Client: My target is nuclear transport factor 2 from Cyanophyceae, possibly just one domain of it, and my binder is a nanobody. Where do they meet?

Target: MTVIETTAIAGIVEPVIEAYFATLNAGQFEATADLFAVNGALHPPFESPVVGTEAIAAYLKAEAQGMTLYPRQGTKEPLENNRTQVNVTGKVQTPLFGVRVAWTFILQENHQIESVEVNLLASLAELANFQR

Starting nanobody: EVQLVESGGGVVQPGGSLRLSCAASGSIDSINIAAWYRQAPGKQRELVALILKSGSPVSADSVKGRFTISRVNAKDTVYLQMNSLRPEDTALYYCYMLLEIGGSSKEYWGQGTLVTVSS

The two are predicted to dock like this:
């Protein structure tokens, strides 16, 4: 398979972020990890950060199989030292369930990913279903 | 001093084809990610296709099966082959490259090349 398909993220123009979602959705986890800075970090929900490109690739190979990420919209704001915070919201579909997700990316001046924090968002309806 | 030089835009009838090219001028070490974006009047700039350093291409759903991005590293050039063009493809098309120069990476954008699809 030589072509990876992606959906545009409303509100932002950040090719590195587009590549993150596209490569992860295609299962090209080494390519996803290569988007990070050398000591960059992936912060999964409810877990300790995964630091470094080798560890990130290994984590994604172990944990992200069968997931499809649907980023929908985002915003960005400048930070000190020419870094950029990019906030993306959307949905993740796993074999078992779908859940709303917020991604917070920090991009370095050189456009490598310094960190991405992944937070699960629960809609009121989703919380009600678990309680019912 | 490094610039992106875009070419290949123009006017074409629906169903026609165009090939856009984008070359990095100046001395660079390599092209990391490269991409084509487009912007129609009154709309936000949107991703059309991107290509990884490895050469793996990505295309937007809106152009699936019709547009193909490619790269030729020896020429520091990226191409967008556009087939089966439709009026909704009318836009200003921008080349993007993340260029590696002297151990650092910087993003560069082209000035845009106009593609008009009309009968």
């Amino acid at each position: 398979m030589t072509v990876i398909e992606t959906t545009a993220i409303a509100g932002i123009v950040e090719p590195v972020i587009e590549a993150y979602f596209a490569t992860l959705n295609a299962g090209q986890f080494e390519a996803t990890a290569d988007l990070f800075a050398v000591n960059g970090a992936l912060h999964p929900p409810f877990e300790s950060p995964v630091v470094g490109t080798e560890a990130i690739a290994a984590y994604l190979k172990a944990e992200a199989q069968g997931m499809t990420l649907y980023p929908r919209q985002g915003t960005k704001e400048p930070l000190e030292n020419n870094r950029t915070q990019v906030n993306v919201t959307g949905k993740v579909q796993t074999p078992l369930f779908g859940v709303r997700v917020a991604w917070t990316f920090i991009l370095q001046e050189n456009h490598q990913i310094e960190s991405v924090e992944v937070n699960l968002l629960a809609s009121l309806a989703e919380l009600a279903n678990f309680q019912r | 001093e490094v610039q992106l030089v875009e070419s290949g835009g123009g006017v074409v009838q629906p169903g026609g084809s165009l090939r856009l090219s984008c070359a990095a001028s100046g001395s660079i070490d390599s092209i990391n990610i490269a991409a084509w974006y487009r912007q129609a009047p009154g709309k936000q700039r949107e991703l059309v296709a991107l290509i990884l350093k490895s050469g793996s291409p990505v295309s937007a759903d809106s152009v699936k099966g019709r547009f193909t991005i490619s790269r030729v590293n020896a020429k520091d050039t990226v191409y967008l082959q556009m087939n089966s063009l439709r009026p909704e493809d009318t836009a200003l098309y921008y080349c993007y490259m993340l260029l590696e120069i002297g151990g650092s990476s910087k993003e560069y954008w082209g000035q845009g090349t106009l593609v008009t699809v009309s009968s």

Consultant: Mainly on the target's N-terminal stretch and the following helix, around Val13, Pro15 and Ala19, plus a patch at His111. The nanobody uses its CDR loops and framework, numbered here sequentially along the chain. Every structure and binding effect we discuss is computed, not measured.

Client: What happens with Leu50Tyr and Tyr96Asn in the nanobody?

Consultant: That mutant is predicted to be very harmful. In the parent sequence, Leu50 in CDR2 rests on the target's Glu18 and Ala19, and Tyr96 in CDR3 covers its Pro15. The mutant has no reliable pose, so crowding at 50 and lost nonpolar cover at 96 are only possibilities.

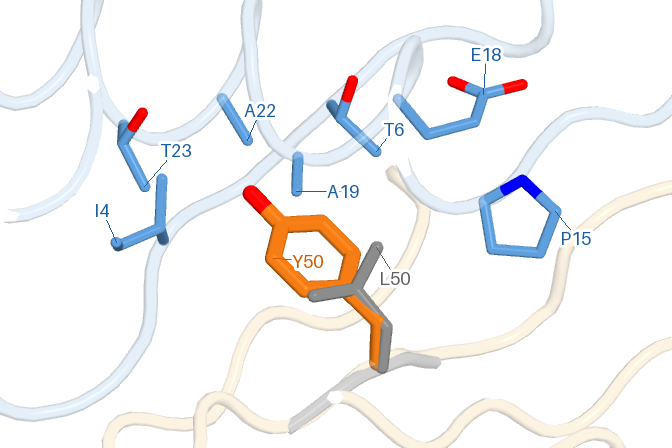
Leu50Tyr laid onto the parent's pose near target Glu18, Ala19 and Ala22, with the old side chain gray, the new one orange and target residues blue. Throughout, dashed lines are the polar contacts of just the one model drawn; the description keeps to bonds found in a majority of the models.

Client: How about Pro57Asn with Glu107Tyr?

Consultant: The pair is predicted to be harmful. Tyr107 in CDR3 replaces a like-charge pairing with the target's Glu14 by a hydrogen bond, which looks attractive. But the pose shifts: position 57 leaves the target's N-terminus for Gln28, and framework Tyr37 loses the target's Val13 and Pro15. Those losses may outweigh the gain.

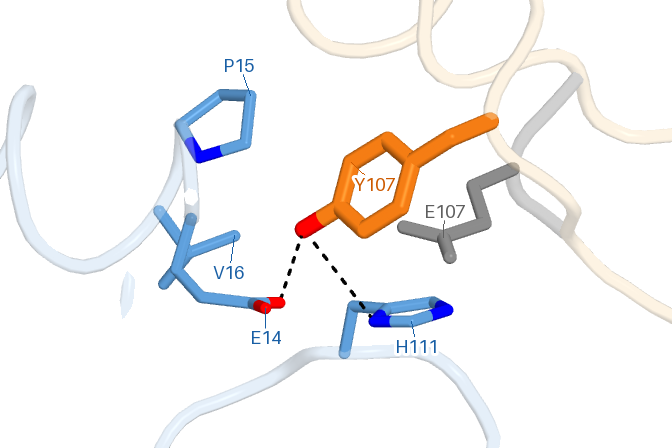
Glu107Tyr with target Glu14, Pro15 and His111.

Client: And Ile33Met, Ser54Arg, Pro57Thr and Ser59Tyr together?

Consultant: They are predicted to be helpful, and this mutant becomes the parent sequence. Met33 in CDR1 adds the target's Pro15 to its Val16 contact, and Arg54 in CDR2, where serine had no steady partner, forms a salt bridge with the target's Asp34. The pose shifts, with 57 and 59 giving up backbone bonds to the N-terminal stretch and Thr57 bonding to the target's Gln28. No single mutation can take the credit.

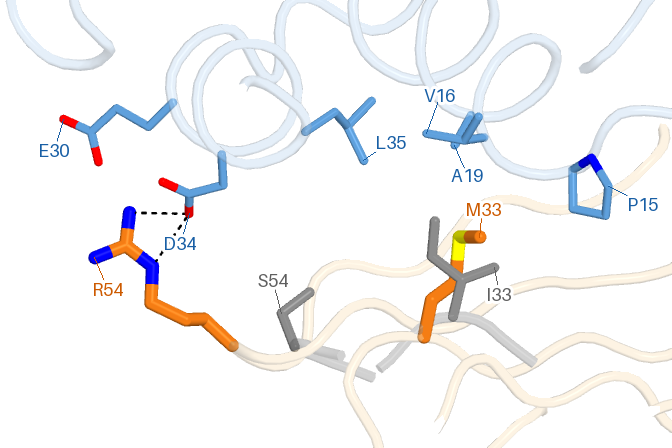
Ile33Met and Ser54Arg with target Pro15, Val16 and Asp34.

Client: What about Tyr96Asn with Leu98Ile?

Consultant: This is predicted to be very harmful. Asn96 still touches the target's Pro15, and Ile98 its His111, so the contacts don't explain it. Perhaps a small amide covers proline less well than an aromatic ring does.

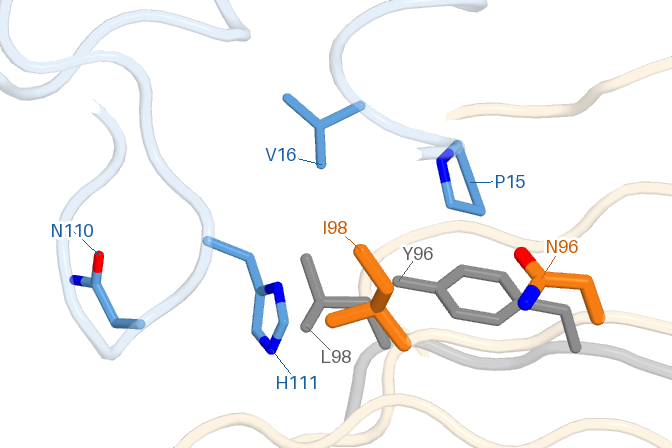
Leu98Ile and Tyr96Asn with target Pro15, Val16 and His111.

Client: Leu52Tyr and Glu107Leu?

Consultant: That combination is predicted to be severely harmful. The parent's Leu52 lies against the target's Ala31, and Glu107 against its His111. Leucine would remove the repulsion from the target's Glu14, but no dependable pose emerges to show what either mutation does.

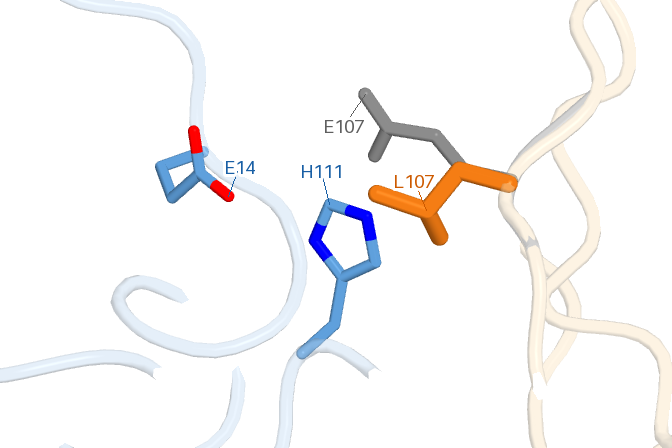
Edit Glu107Leu laid onto the parent's pose beside target Glu14 and His111.

Client: What do Ser56Tyr and Leu98Gly do?

Consultant: They are predicted to be harmful. Ser56 only grazes the target's Gln28 and Ala31, whereas tyrosine sits against both and hydrogen-bonds to Gln28. Glycine, however, has no side chain to keep the contact between 98 and the target's His111. The pose also moves, taking the nanobody's Leu52 off Ala31, so the added contacts apparently don't cover the losses.

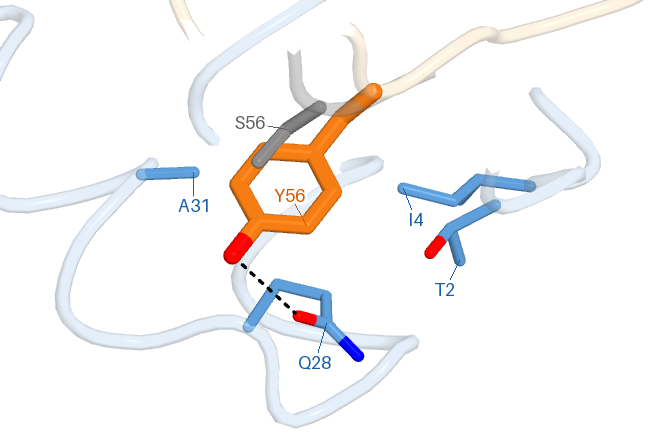
Ser56Tyr with target Thr2, Gln28 and Ala31.

Client: Suppose I combine Ser56Gly, Val58Tyr, Tyr96Glu and Leu98Ala.

Consultant: The set is predicted to be very harmful, and it yields no trustworthy pose. It enlarges Val58, which sits on the target's Ala22 and Thr23, puts a charge where Tyr96 covered Pro15, and shortens the side chain facing His111. Any of these could contribute.

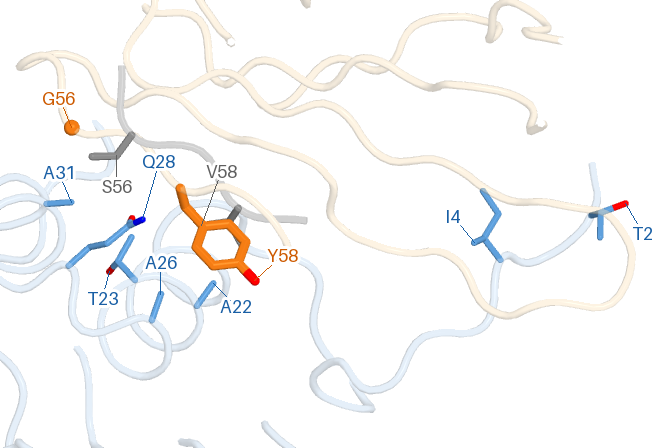
Val58Tyr and Ser56Gly with target Ala22, Thr23 and Gln28.

Client: How do Leu50Asn, Leu52Tyr, Arg54Ile and Leu98Phe fare?

Consultant: Together they are predicted to be strongly harmful. In a shifted pose, Tyr52 moves from the target's Ala31 to Ile4, Ala19 and Thr23, and Phe98 reaches its Val16 and Leu35. But polar Asn50 loses the target's Ala19, and uncharged Ile54 cannot keep the Asp34 salt bridge. Bigger rings seem not to replace that packing and charge pairing.

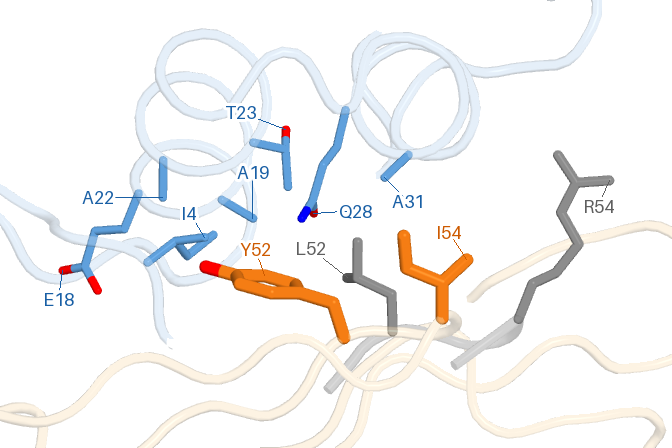
Leu52Tyr and Arg54Ile with target Ala19, Thr23 and Gln28.

Client: And Leu52Val, Val58Lys, Tyr96Arg and Ser105Asn?

Consultant: These are predicted to be very harmful. The parent's residues touch the target's Ala31, Ala22, Pro15 and Asn110, respectively, while the mutant cannot be placed with confidence. Positive charges at 58 and 96, facing nonpolar surface, are plausible causes.

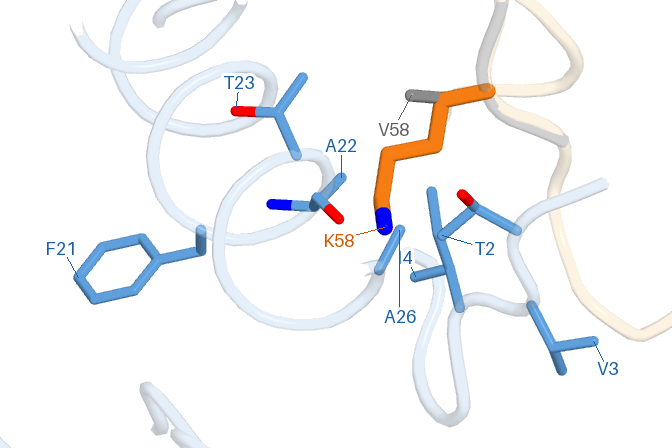
Val58Lys laid onto the parent's pose near target Ile4, Ala22 and Thr23.

Client: What about Tyr59Phe with Tyr96Asp?

Consultant: The pair is predicted to be highly harmful, with no convincing pose. Tyr59 has no steady target contact and loses only a hydroxyl. Suspicion therefore falls on Asp96, a short, charged replacement for the ring on the target's Pro15.

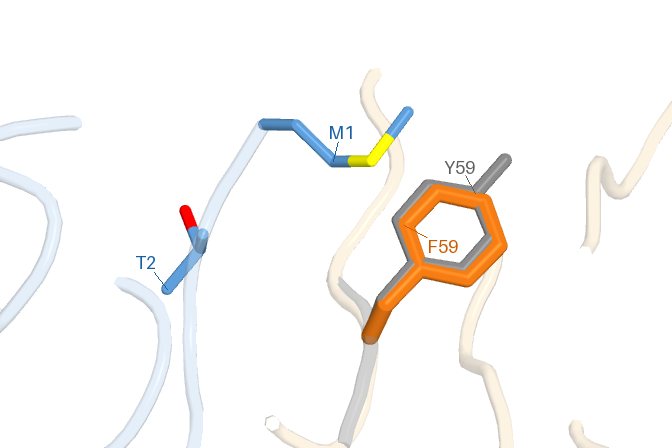
Tyr59Phe laid onto the parent's pose near target Met1 and Thr2.

Client: Ser105Tyr and Glu107Tyr?

Consultant: This mutant is predicted to be very harmful. Tyr105 adds the target's Glu109 to its Asn110 contact, and Tyr107 hydrogen-bonds to its Glu14 and His111. Yet the pose shifts, and the nanobody's Leu50 and Leu52 lose the target's Ala19 and Ala31. Local gains in CDR3 may come at the expense of CDR2.

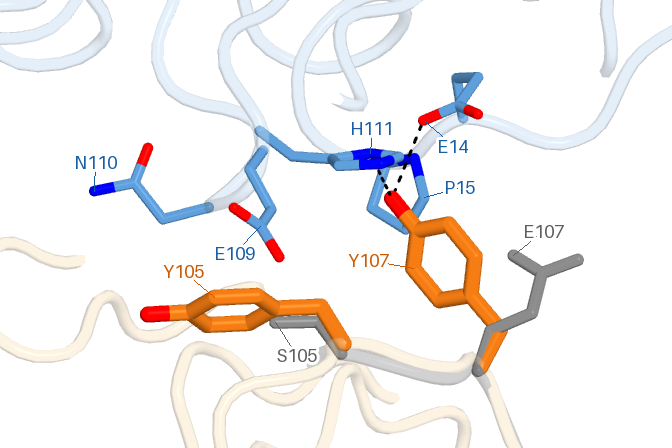
Glu107Tyr and Ser105Tyr, with the old binder laid onto the new pose, near target Glu14, Asn110 and His111.

Client: What happens with Asp29Glu and Tyr59Ser?

Consultant: They are predicted to be helpful, so both join the parent sequence, restoring the original serine at 59. Neither 29 in CDR1 nor 59 in CDR2 touches the target steadily, before or after, so contacts leave this gain unexplained.

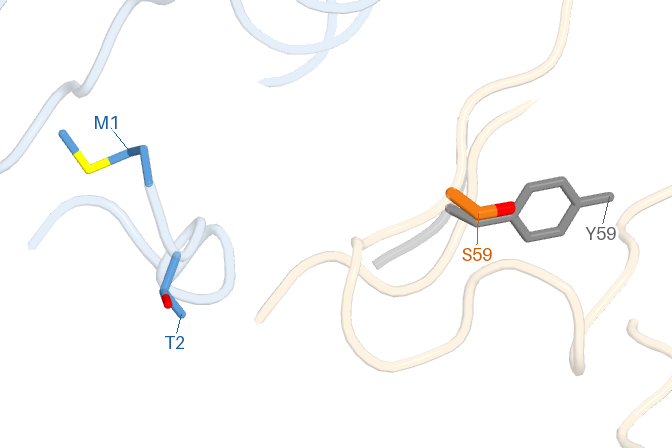
Tyr59Ser near target Met1 and Thr2.

Client: How about Leu52Met with Thr57Pro?

Consultant: That pair is predicted to be helpful and is carried forward. Long, flexible Met52 keeps the target's Ala31 and also reaches Leu35, a good nonpolar match. Pro57 gives up the backbone hydrogen bond to the target's Gln28, but the nanobody's Ser56 takes it over, and Met33 gains the target's Ala19. Either mutation could be responsible.

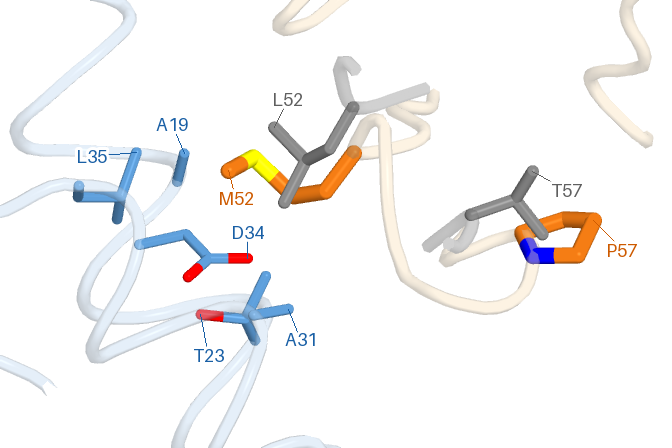
Leu52Met and Thr57Pro with target Ala31, Asp34 and Leu35.

Client: Val58Ile and Tyr96Phe?

Consultant: These are predicted to be harmless, with no clear gain, so the parent sequence stays. Ile58 extends from the target's Ala22 to Thr23, Ala26 and Gln28. Phe96 keeps its Pro15, which suggests that the ring matters more than tyrosine's hydroxyl.

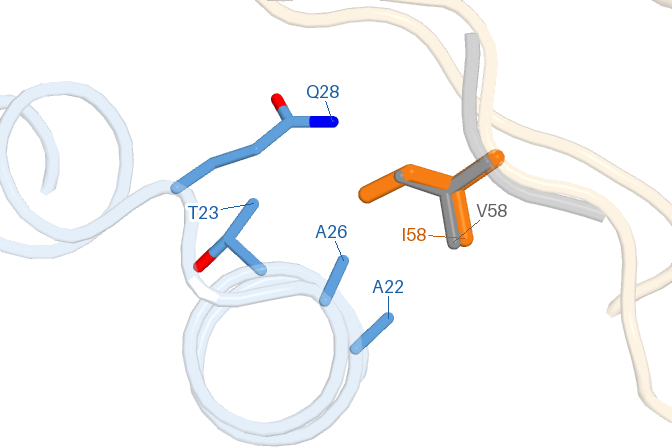
Val58Ile with target Ala22, Thr23, Ala26 and Gln28.

Client: And Gly55Ser, Pro57Gln, Val58Tyr and Glu107Lys?

Consultant: The combination is predicted to be very harmful. Lys107 forms a salt bridge with the target's Glu14 but also approaches its like-charged Lys76. Tyr58 touches the same residues isoleucine did, while 55 and 57 make little contact. The pose shifts, and the nanobody's Met33 loses the target's Val16 and Ala19 as Tyr37 loses Val13. Disturbed packing may cost more than the salt bridge returns.

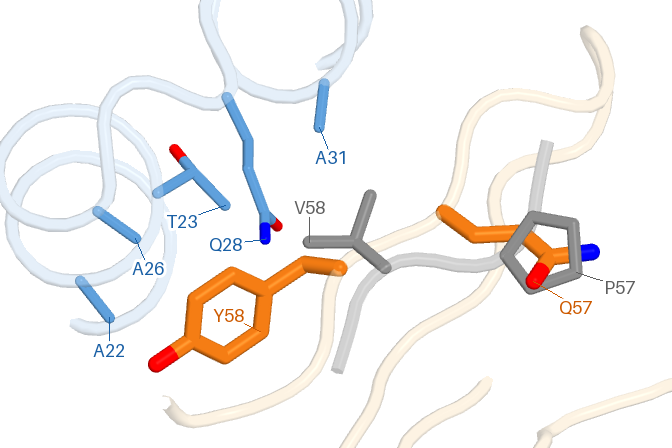
Val58Tyr and Pro57Gln, with the old binder laid onto the new pose, near target Ala22, Gln28 and Ala31.

Client: What about Leu50Trp, Gly55Gln, Ser56Asn and Ser105Gly?

Consultant: They are predicted to be severely harmful, and no pose is reliable. Tryptophan may be too bulky where Leu50 meets the target's Ala19 and Ala22. The other mutations alter residues beside the target's Gln28 and Asn110, so the cause remains uncertain.

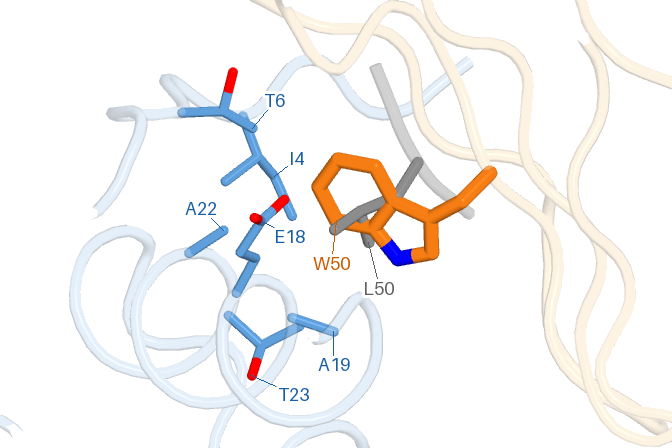
Leu50Trp with target Glu18, Ala19 and Ala22.

Client: Met33Val with Leu50Met?

Consultant: This is predicted to be harmless, about level with the parent sequence, which stays. Shorter Val33 loses the target's Pro15, Val16 and Ala19, while Met50 keeps Ala19 but not Ala22. New contacts may compensate, including Met52 on the target's Thr23 and a backbone bond from Ser59 to its Thr2.

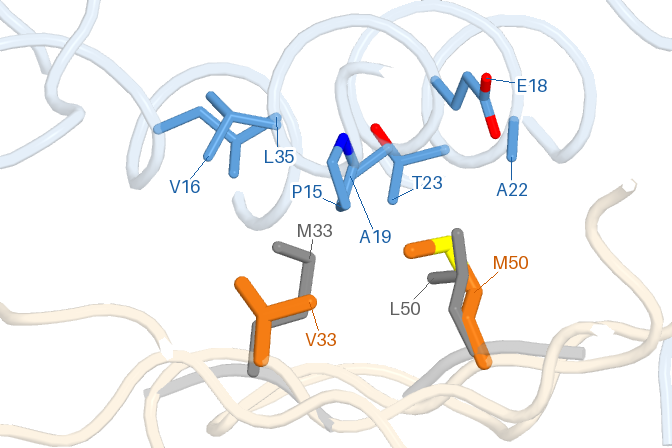
Leu50Met and Met33Val with target Pro15, Val16 and Ala19.

Client: Which design comes out best overall?

Consultant: The one carrying Asp29Glu, Ile33Met, Leu52Met and Ser54Arg, with 57 and 59 back to their starting residues. It is predicted to bind far better than the start, with a confidently modelled interface.

Its sequence: EVQLVESGGGVVQPGGSLRLSCAASGSIESINMAAWYRQAPGKQRELVALIMKRGSPVSADSVKGRFTISRVNAKDTVYLQMNSLRPEDTALYYCYMLLEIGGSSKEYWGQGTLVTVSS

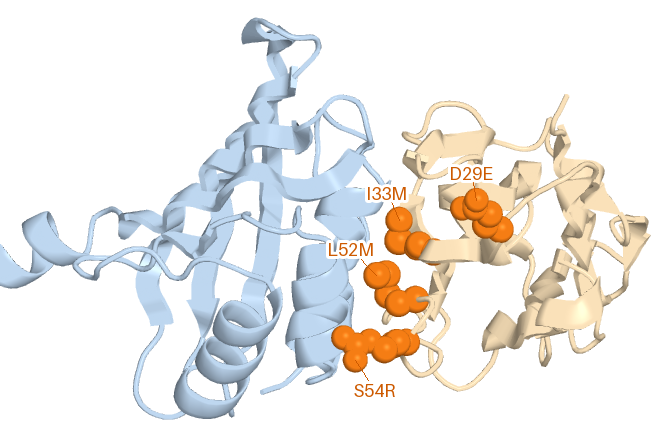
The whole final complex, with the target pale blue, the binder pale orange and side chains that differ from the start as orange spheres.

Client: So what does this target want from a binder?

Consultant: The predictions favor aromatic cover over the target's Val13 and Pro15, supplied by the nanobody's Tyr37, Trp109 and a tyrosine or phenylalanine at 96. Framework Gln44 adds hydrogen bonds to the target's backbone just before Val13.

Along the target's helices, they favor moderate nonpolar side chains: leucine or methionine at 50 against Ala19, valine or isoleucine at 58 against Ala22, and methionine at 52 reaching Ala31 and Leu35. Methionine at 33 fits over Val16, though it seems replaceable. Arginine at 54 pairs with the target's Asp34, and Ser56 bonds to its Gln28. Near the target's Asn110 and His111, they favor keeping Leu98, Ser105 and Glu107.

The choices to avoid are small polar or charged residues at 96, aromatic rings at 50, 52 or 58, and new contacts that drag the nanobody off its existing packing. Since the mutations all came in groups, these are inferences from patterns rather than isolated effects.